Fitting a helical minibinder to a CYTH domain

A protein surface that mixes hydrophobic patches with charged side chains poses an awkward problem: a binder has to cover the patches without stripping water from charges that it cannot pair. The site studied here, on a CYTH domain-containing protein from Diptera, was such a surface, formed largely by strands and loops and rich in lysine and arginine.

Target sequence: MSQPDSRNVEVKARLGSDENFNRCVEIAKKICSSEGEIIKQHDVFFNATKGRLKLRFLENTPSQLVQYSRPDTEGAKLSCFKILEVTEPELLKTILDESIGTKGVVKKTRMLFWYNQTRIHLDKVEDLGNFFELEVCLRPEQQVEEGTKIANELVEIFKINQEDLIAEEARRGLIKSRESDAQGLTGFKDPHR

Starting binder, 63 residues: MRRKITKEEAEEMYRILKKYGNLLDSEEEYKKYADAFENFDPDDEEINEILYEFMDKITDEIL

Computed backbone of the complex, before any changes:
Amino acid sequence: MSQPDSRNVEVKARLGSDENFNRCVEIAKKICSSEGEIIKQHDVFFNATKGRLKLRFLENTPSQLVQYSRPDTEGAKLSCFKILEVTEPELLKTILDESIGTKGVVKKTRMLFWYNQTRIHLDKVEDLGNFFELEVCLRPEQQVEEGTKIANELVEIFKINQEDLIAEEARRGLIKSRESDAQGLTGFKDPHR
Amino acid sequence: MRRKITKEEAEEMYRILKKYGNLLDSEEEYKKYADAFENFDPDDEEINEILYEFMDKITDEIL
């Protein structure tokens, strides 16, 4: 018995100001011909030996236990995940917290739009601010490159600046040739010695 | 290259480290970022890069 992973190609970006967030909302409404869906999410993250594990509490749909991984790559990232709908999420939270421990809690309000096979998320994240996210839901026969092309076209439509894309190790190779290659150059100091 | 981080922005980022730092992979990683915040100098390009690295990493973990 195996449960195949679902695959999304994801792009994430900082939006910063509410003005830029609202600009993106208006673009999403136009291209999707929709007012969007507002979803409040309360994510509880647990320790895991493989990948990431979270329990997502939702108000209007069943809560979900999600196991996922995101290998670091340039640009759009592939996310591989398994989802289990949960009928008793508060009990499951207690079981997991007491058994493996909780890493943290994240709260967000999401505006969701669908554009063809792509979920478009416009998120207000508690403590962190405003974000843009694309999830291109790959069909089994589609290659990652096709999903990346779809994501990049939407990034252009929303006029997302490259500098606002949330990181990956884009400059991993050549930048490491700086004259100071010692970790001590970072100026680590103990102010309490 | 990203702009210089102001002192007020660094203080905000440090509050994020204190609240969400358990999402980082190790105590060593946490200490690296904490030391950079405690020695923050807006004119130190390498400290600015470490703080941006933190924000990218923590945001990716949360989203």
């Amino acid at each position: 018995m195996s449960q195949p992973d679902s695959r999304n190609v994801e792009v994430k970006a900082r939006l910063g100001s509410d003005e830029n967030f609202n600009r993106c909302v208006e673009i999403a409404k136009k291209i999707c011909s929709s007012e969007g869906e507002i979803i409040k999410q309360h994510d509880v993250f647990f320790n895991a030996t493989k990948g990431r594990l979270k329990l997502r509490f939702l108000e209007n749909t069943p809560s979900q236990l999600v196991q996922y991984s995101r290998p670091d790559t340039e640009g759009a990232k592939l996310s591989c995940f398994k989802i289990l709908e949960v009928t008793e999420p508060e009990l499951l939270k207690t079981i997991l917290d007491e058994s493996i421990g909780t890493k943290g809690v994240v709260k967000k309000t999401r505006m969701l739009f669908w554009y063809n096979q792509t979920r478009i998320h416009l998120d207000k994240v508690e403590d962190l601010g405003n974000f843009f996210e694309l999830e291109v839901c790959l069909r089994p026969e589609q290659q990652v490159e096709e999903g990346t092309k779809i994501a990049n076209e939407l990034v252009e439509i929303f006029k997302i600046n490259q500098e606002d894309l949330i990181a990956e190790e884009a400059r991993r190779g050549l930048i490491k040739s700086r004259e100071s290659d010692a970790q001590g150059l970072t100026g680590f100091k103990d102010p309490h010695r | 290259m990203r702009r210089k981080i102001t002192k007020e922005e660094a203080e905000e980022m440090y509050r994020i480290l204190k609240k969400y730092g358990n999402l980082l992979d190790s105590e060593e990683e946490y200490k690296k970022y904490a030391d950079a915040f405690e020695n923050f100098d807006p004119d130190d390009e390498e400290i600015n890069e470490i703080l941006y690295e933190f924000m990218d990493k923590i945001t990716d973990e949360i989203l």

All structures and changes in binding described here were computed, and none was checked by experiment.

The starting binder met the target mainly through helix 1, helix 3 and its terminal residue. Each mutant was built on the best design so far, called the reference, and compared with it. Mutations were carried forward only when a mutant became the new reference.

The first mutant combined I16V and L63Y, and predicted binding was weaker. In the reference, I16 in helix 1 lay against target L128, while the terminal L63 rested on target K12 and F131. The mutant could not be placed reliably, so its contacts were unknown. Valine may have been too short or tyrosine too bulky, but the two effects could not be separated.

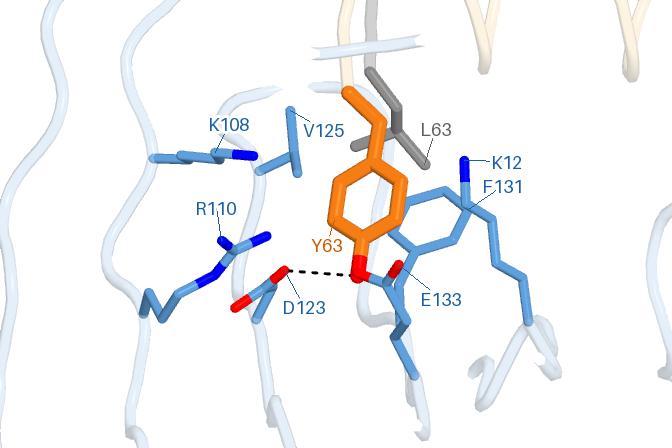
L63Y is shown near target K12, D123 and F131, with the old side chain in gray, the new one in orange and target residues in blue. Each close-up shows one of several predicted models, with close polar atoms joined by dashes; the text follows the consensus of the predictions, so the two can differ.

With L23Q and L63H, predicted affinity decreased sharply. Binder L23, in helix 1, had packed against target F45 and K103, so both mutations replaced an interface leucine with something more polar. Lost hydrophobic packing was a reasonable suspect, although there was again no trustworthy model of the complex to inspect.

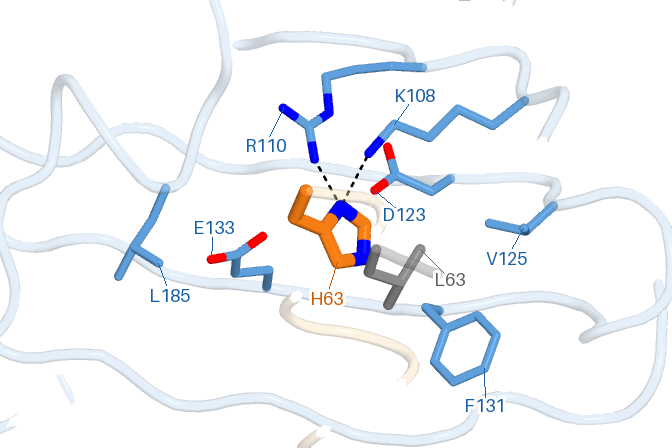
L63H is shown with target K108, R110, D123 and F131.

M1E and K32V together left predicted binding about the same. Neither the binder's first residue nor K32 in helix 2 had a steady partner on the target. The binder shifted, but the new E1 only grazed target E163 and V32 made no lasting contact. The starting design remained the reference.

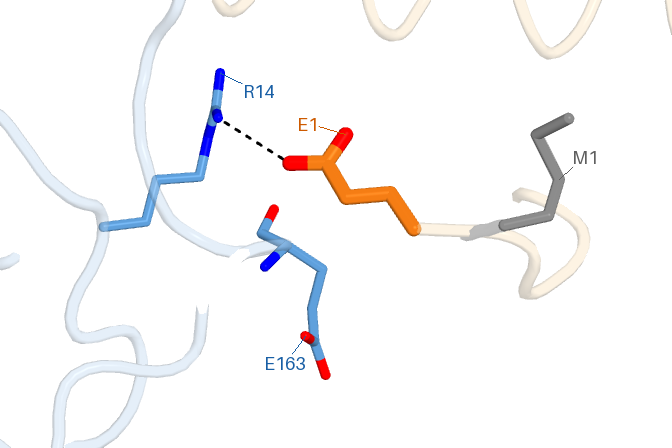
M1E is shown near target R14 and E163, with the old binder overlaid on the new pose.

The predicted effect of I16L was neutral. Leucine kept the contact with target L128 and also reached target D127. Elsewhere, binder N22 gained packing while M55 lost a backbone hydrogen bond and T59 lost some packing. Position 16 appeared to accept either of these equally sized hydrophobic side chains.

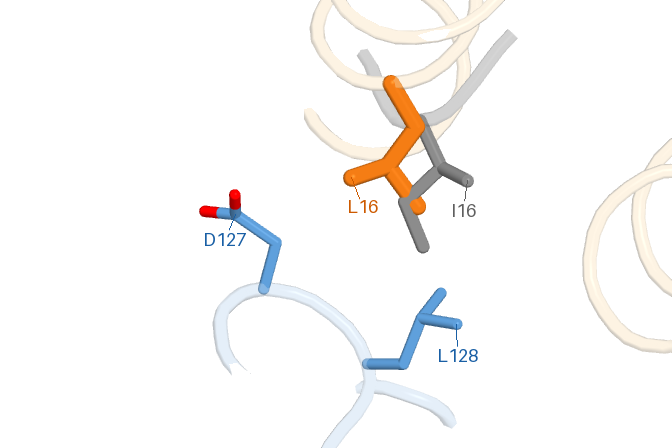
I16L is shown beside target D127 and L128.

D56W, in helix 3, made little difference to predicted affinity. The aspartate had formed a salt bridge with target R14 and touched target A167. Tryptophan spread over target E10, K12, A167 and R171, with a backbone hydrogen bond to that lysine. However, the binder moved, and its Y20 lost hold of target D127. The gains and losses may have cancelled, a reminder that covering more surface is not automatically useful.

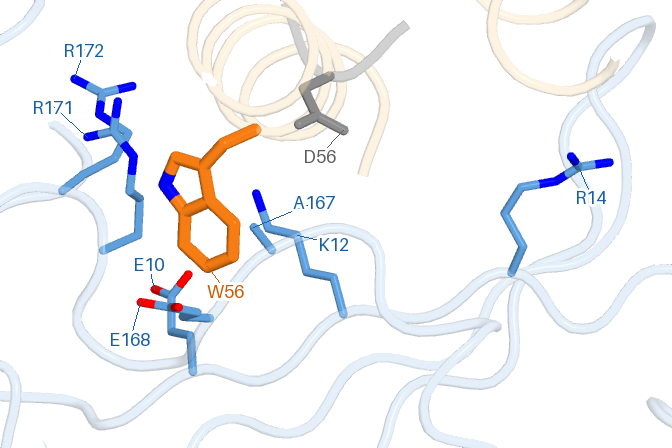
D56W is shown among target E10, K12, R14, A167 and R171.

The next mutant carried E61I and I62V, at the end of helix 3, and predicted binding was stronger. Binder E61 had formed a salt bridge with target R52. Isoleucine instead packed against that arginine and target F45, and made a backbone hydrogen bond to target Y68. Valine at 62 preserved the packing on target V106 and L128 and added a backbone hydrogen bond to target K108. Binder L23 and L24 also gained backbone hydrogen bonds to target K103.

Exposed salt bridges often contribute little because water competes for both charges, so trading one for packing may have helped the helix settle. Neither mutation could be credited alone, and both entered the new reference.

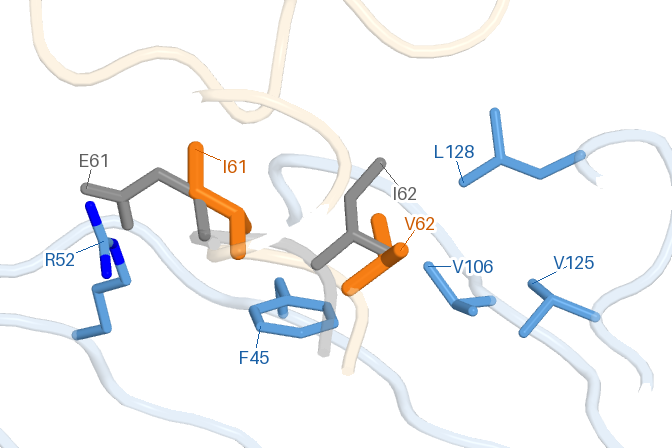
E61I and I62V are shown with target F45, R52, V106 and L128.

V62E with L63K had a strongly negative predicted effect. Both new charges found partners: E62 paired with target K108, and K63 with target E10 and E133. Yet the binder shifted, position 62 gave up target V106 and L128, and position 63 gave up target K12, D123 and F131. The salt bridges apparently could not repay the loss of nonpolar packing.

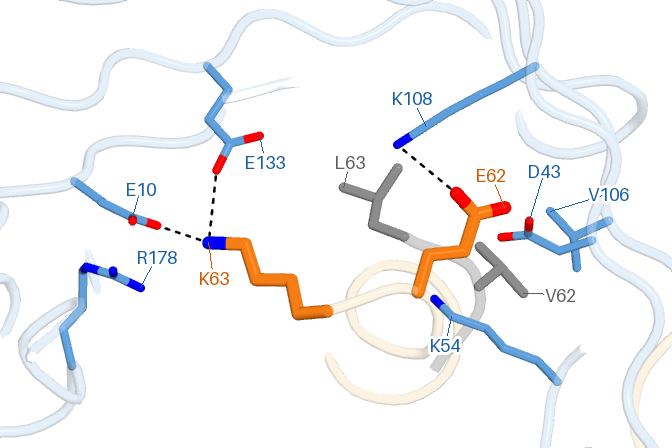
V62E and L63K are shown with target E10, V106, K108 and E133, with the old binder overlaid on the new pose.

When T59I was made in helix 3, predicted affinity increased. Isoleucine sat against target F131 and I166, just as threonine had. Both side chains branch at the beta carbon, but isoleucine replaces the hydroxyl with a larger hydrocarbon group, which probably suited these nonpolar neighbors better. Binder I58 also gained contact with target L128, and Y20 recovered its hydrogen bond to target D127. This mutant became the reference.

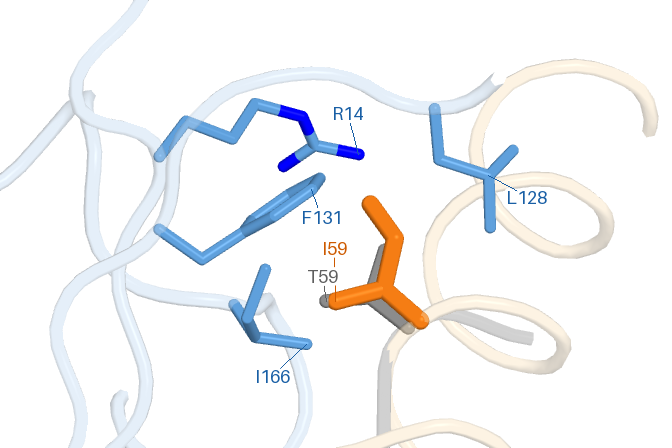
T59I is shown near target L128, F131 and I166.

V62K made predicted binding much weaker. Lysine still lay along target V106 and L128 and reached target V125, but the backbone hydrogen bond to target K108 disappeared, as did some packing by binder Y20 and I58. A likely cost was placing a charge among hydrophobic residues with no salt bridge to compensate.

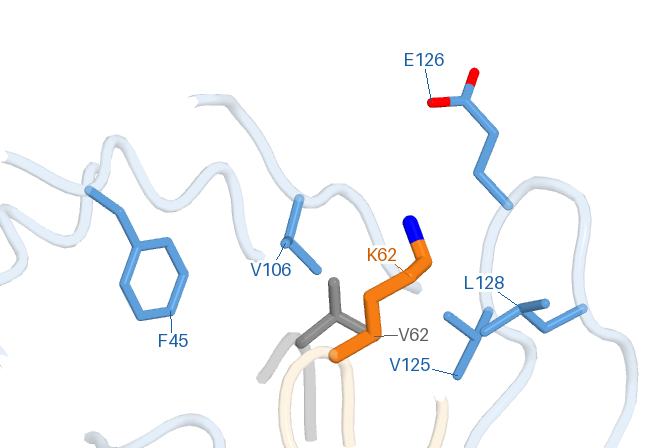
V62K is shown with target V106, V125 and L128.

For N22Y with L23F, both in helix 1, predicted affinity fell steeply. Binder N22 had only brushed target K103, whereas tyrosine leaned on target K103 and G104. Phenylalanine kept the leucine's packing partners and added target V106. However, binder positions 23 and 24 lost their backbone hydrogen bonds to target K103, and Y20 lost target V106. One or both rings may have crowded the binder out of a favorable arrangement.

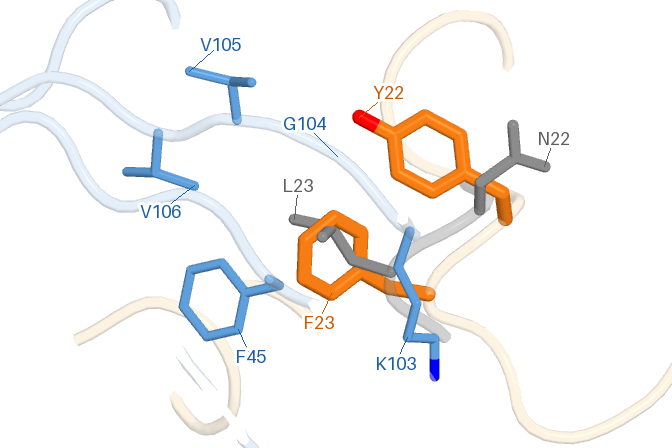
N22Y and L23F are shown with target F45, K103, G104 and V106.

Y20E and N22E gave far weaker predicted binding. Binder Y20 had packed against target V106 and D127 and hydrogen-bonded to the aspartate. Glutamate surrendered these contacts and put a negative charge beside that same acidic residue. Position 22 stayed at the fringe of target K103, so Y20E was the likelier cause, though it was not tested alone.

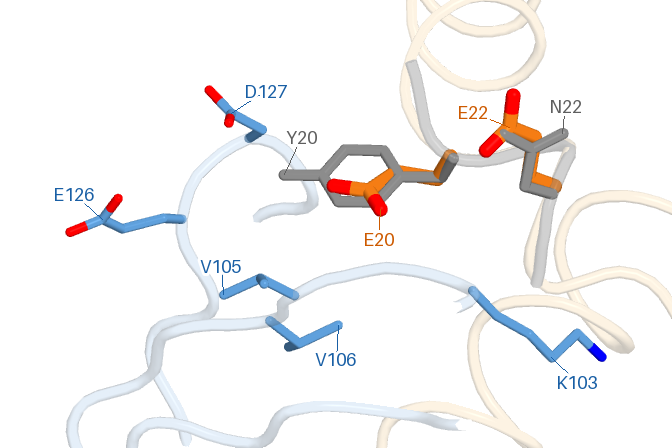
Y20E and N22E are shown near target K103, V106 and D127.

After E49K, predicted affinity was essentially unchanged. This helix 3 position had no persistent target contact with either side chain, which probably explains why even a charge reversal was tolerated.

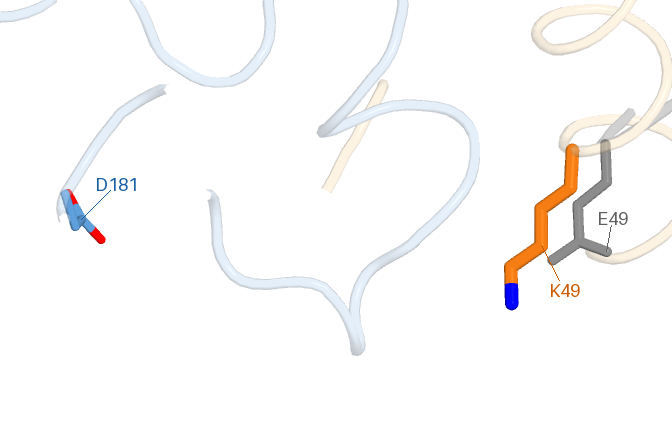
E49K is shown with target D181.

The predicted effect of L24W, in the loop after helix 1, was large and negative. Leucine had made a backbone hydrogen bond to target K103, a residue that tryptophan scarcely reached. Farther away, binder D60 lost a salt bridge with target R52. The bulky ring may have rearranged the loop, since a side chain can matter by positioning the backbone.

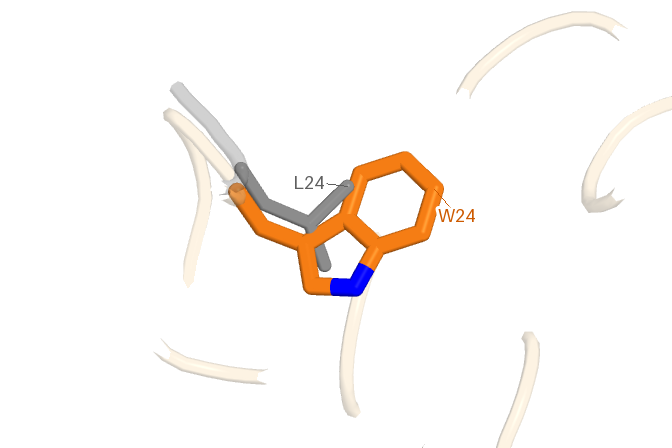
L24W is shown with no target residue close enough to draw.

E53D left predicted binding much as it was. The mutation shortened a helix 3 side chain while keeping its charge. Although the binder's placement shifted, neither residue engaged the target steadily.

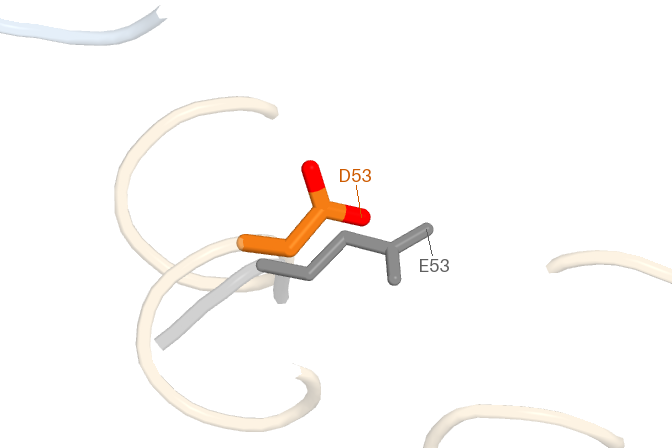
E53D is shown with no target residue within drawing range.

Combining K19Y with V62L greatly decreased predicted affinity. In helix 1, tyrosine replaced the lysine's salt bridge to target D127 with a hydrogen bond. Leucine at 62 still touched target V106 and L128 but lost the backbone hydrogen bond to target K108, and the binder moved. Position 62 may prefer the beta-branched shape of valine or isoleucine, although the lost salt bridge could also have been responsible.

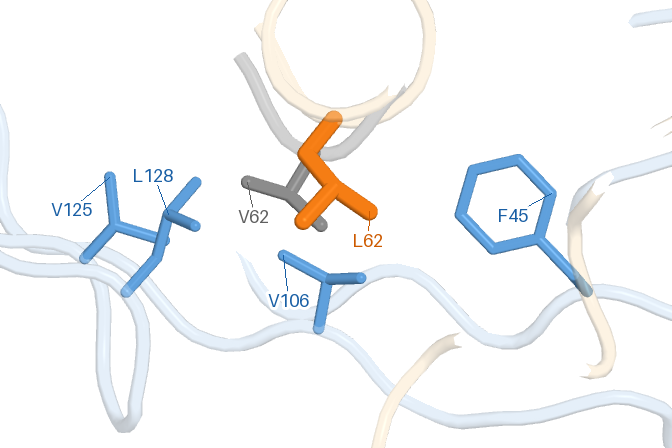
V62L is shown with target F45, V106, V125 and L128.

E46Y had no appreciable predicted effect. Like the glutamate before it, this helix 3 tyrosine formed no stable contact with the target, so its ring presumably had little to offer. The reference stayed in place.

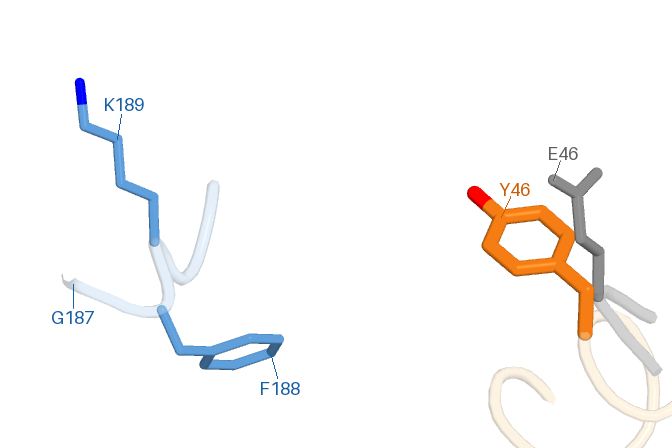
E46Y is shown near target G187, F188 and K189.

With E12Y, in helix 1, predicted binding became stronger. The glutamate had lacked a steady partner, whereas tyrosine packed against target F188, D190 and P191 and hydrogen-bonded to the backbone of target D127. Binder I16 gained contact with that aspartate too. Tyrosine seemed to suit this spot because its ring and its hydroxyl could both be used. E12Y was carried into the reference.

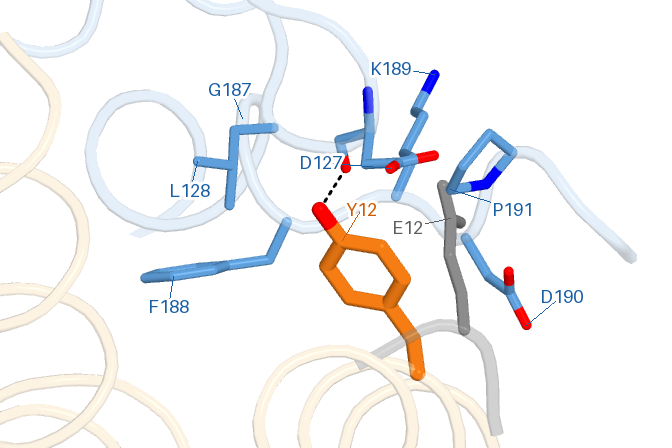
E12Y is shown with target D127, F188, D190 and P191.

Y14A, also in helix 1, decreased predicted affinity. Neither residue had a steady target contact, so direct interactions did not explain the result. Nearby, binder Y12 and Y20 moved their hydrogen bonds from target D127 to the backbones of target L128 and E126, respectively. The tyrosine at 14 may have supported the binder's own fold or the position of its helix.

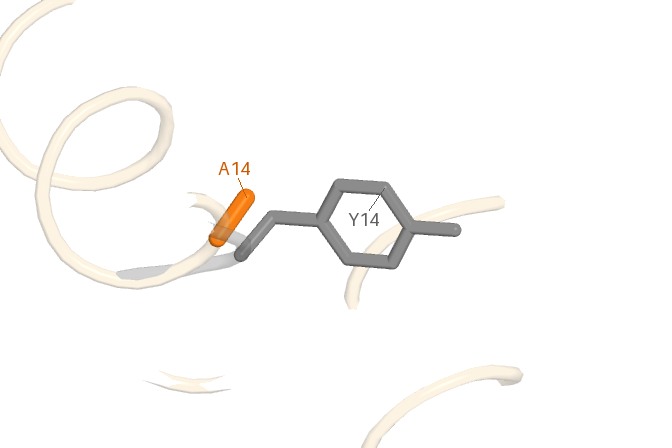
Y14A is shown with no target residue near enough to include.

The best design overall carried E12Y, T59I, E61I and I62V. Its predicted binding was far stronger than that of the starting design, and its interface was modelled with confidence.

Final binder: MRRKITKEEAEYMYRILKKYGNLLDSEEEYKKYADAFENFDPDDEEINEILYEFMDKIIDIVL

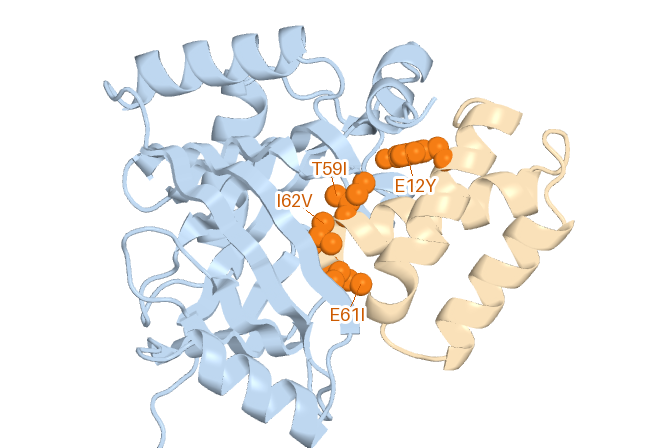
The final complex is shown with the target in pale blue, the binder in pale orange and the side chains that differ from the start as orange spheres.

For this target, the predictions favored an aliphatic cluster at the binder's C-terminal end: I59 against target F131 and I166, I61 against target F45 and R52, V62 against target V106 and L128, and L63 against target K12 and F131. Backbone hydrogen bonds to target Y68, K108 and R110 accompanied this packing. Within the same stretch, the acidic D60 paired with target K12, R52, R70 and K77, although it was never mutated to test its importance.

Along helix 1, the predictions favored tyrosines at 12 and 20 that could both pack and hydrogen-bond around target D127, with isoleucine or leucine at 16. The best design also kept K19 opposite that aspartate, leucines at 23 and 24 beside target K103, and Y14 away from the interface. Binder positions 1, 32, 46, 49 and 53 tolerated the mutations tried.

The predictions argued most directly against lysine at 62, tryptophan at 24 and alanine at 14. Paired mutations also cautioned against an acidic residue facing target D127, and against polar or aromatic replacements for binder L23 and L63. Overall, they favored nonpolar side chains sized to their patches, with the nearby backbone hydrogen bonds left intact.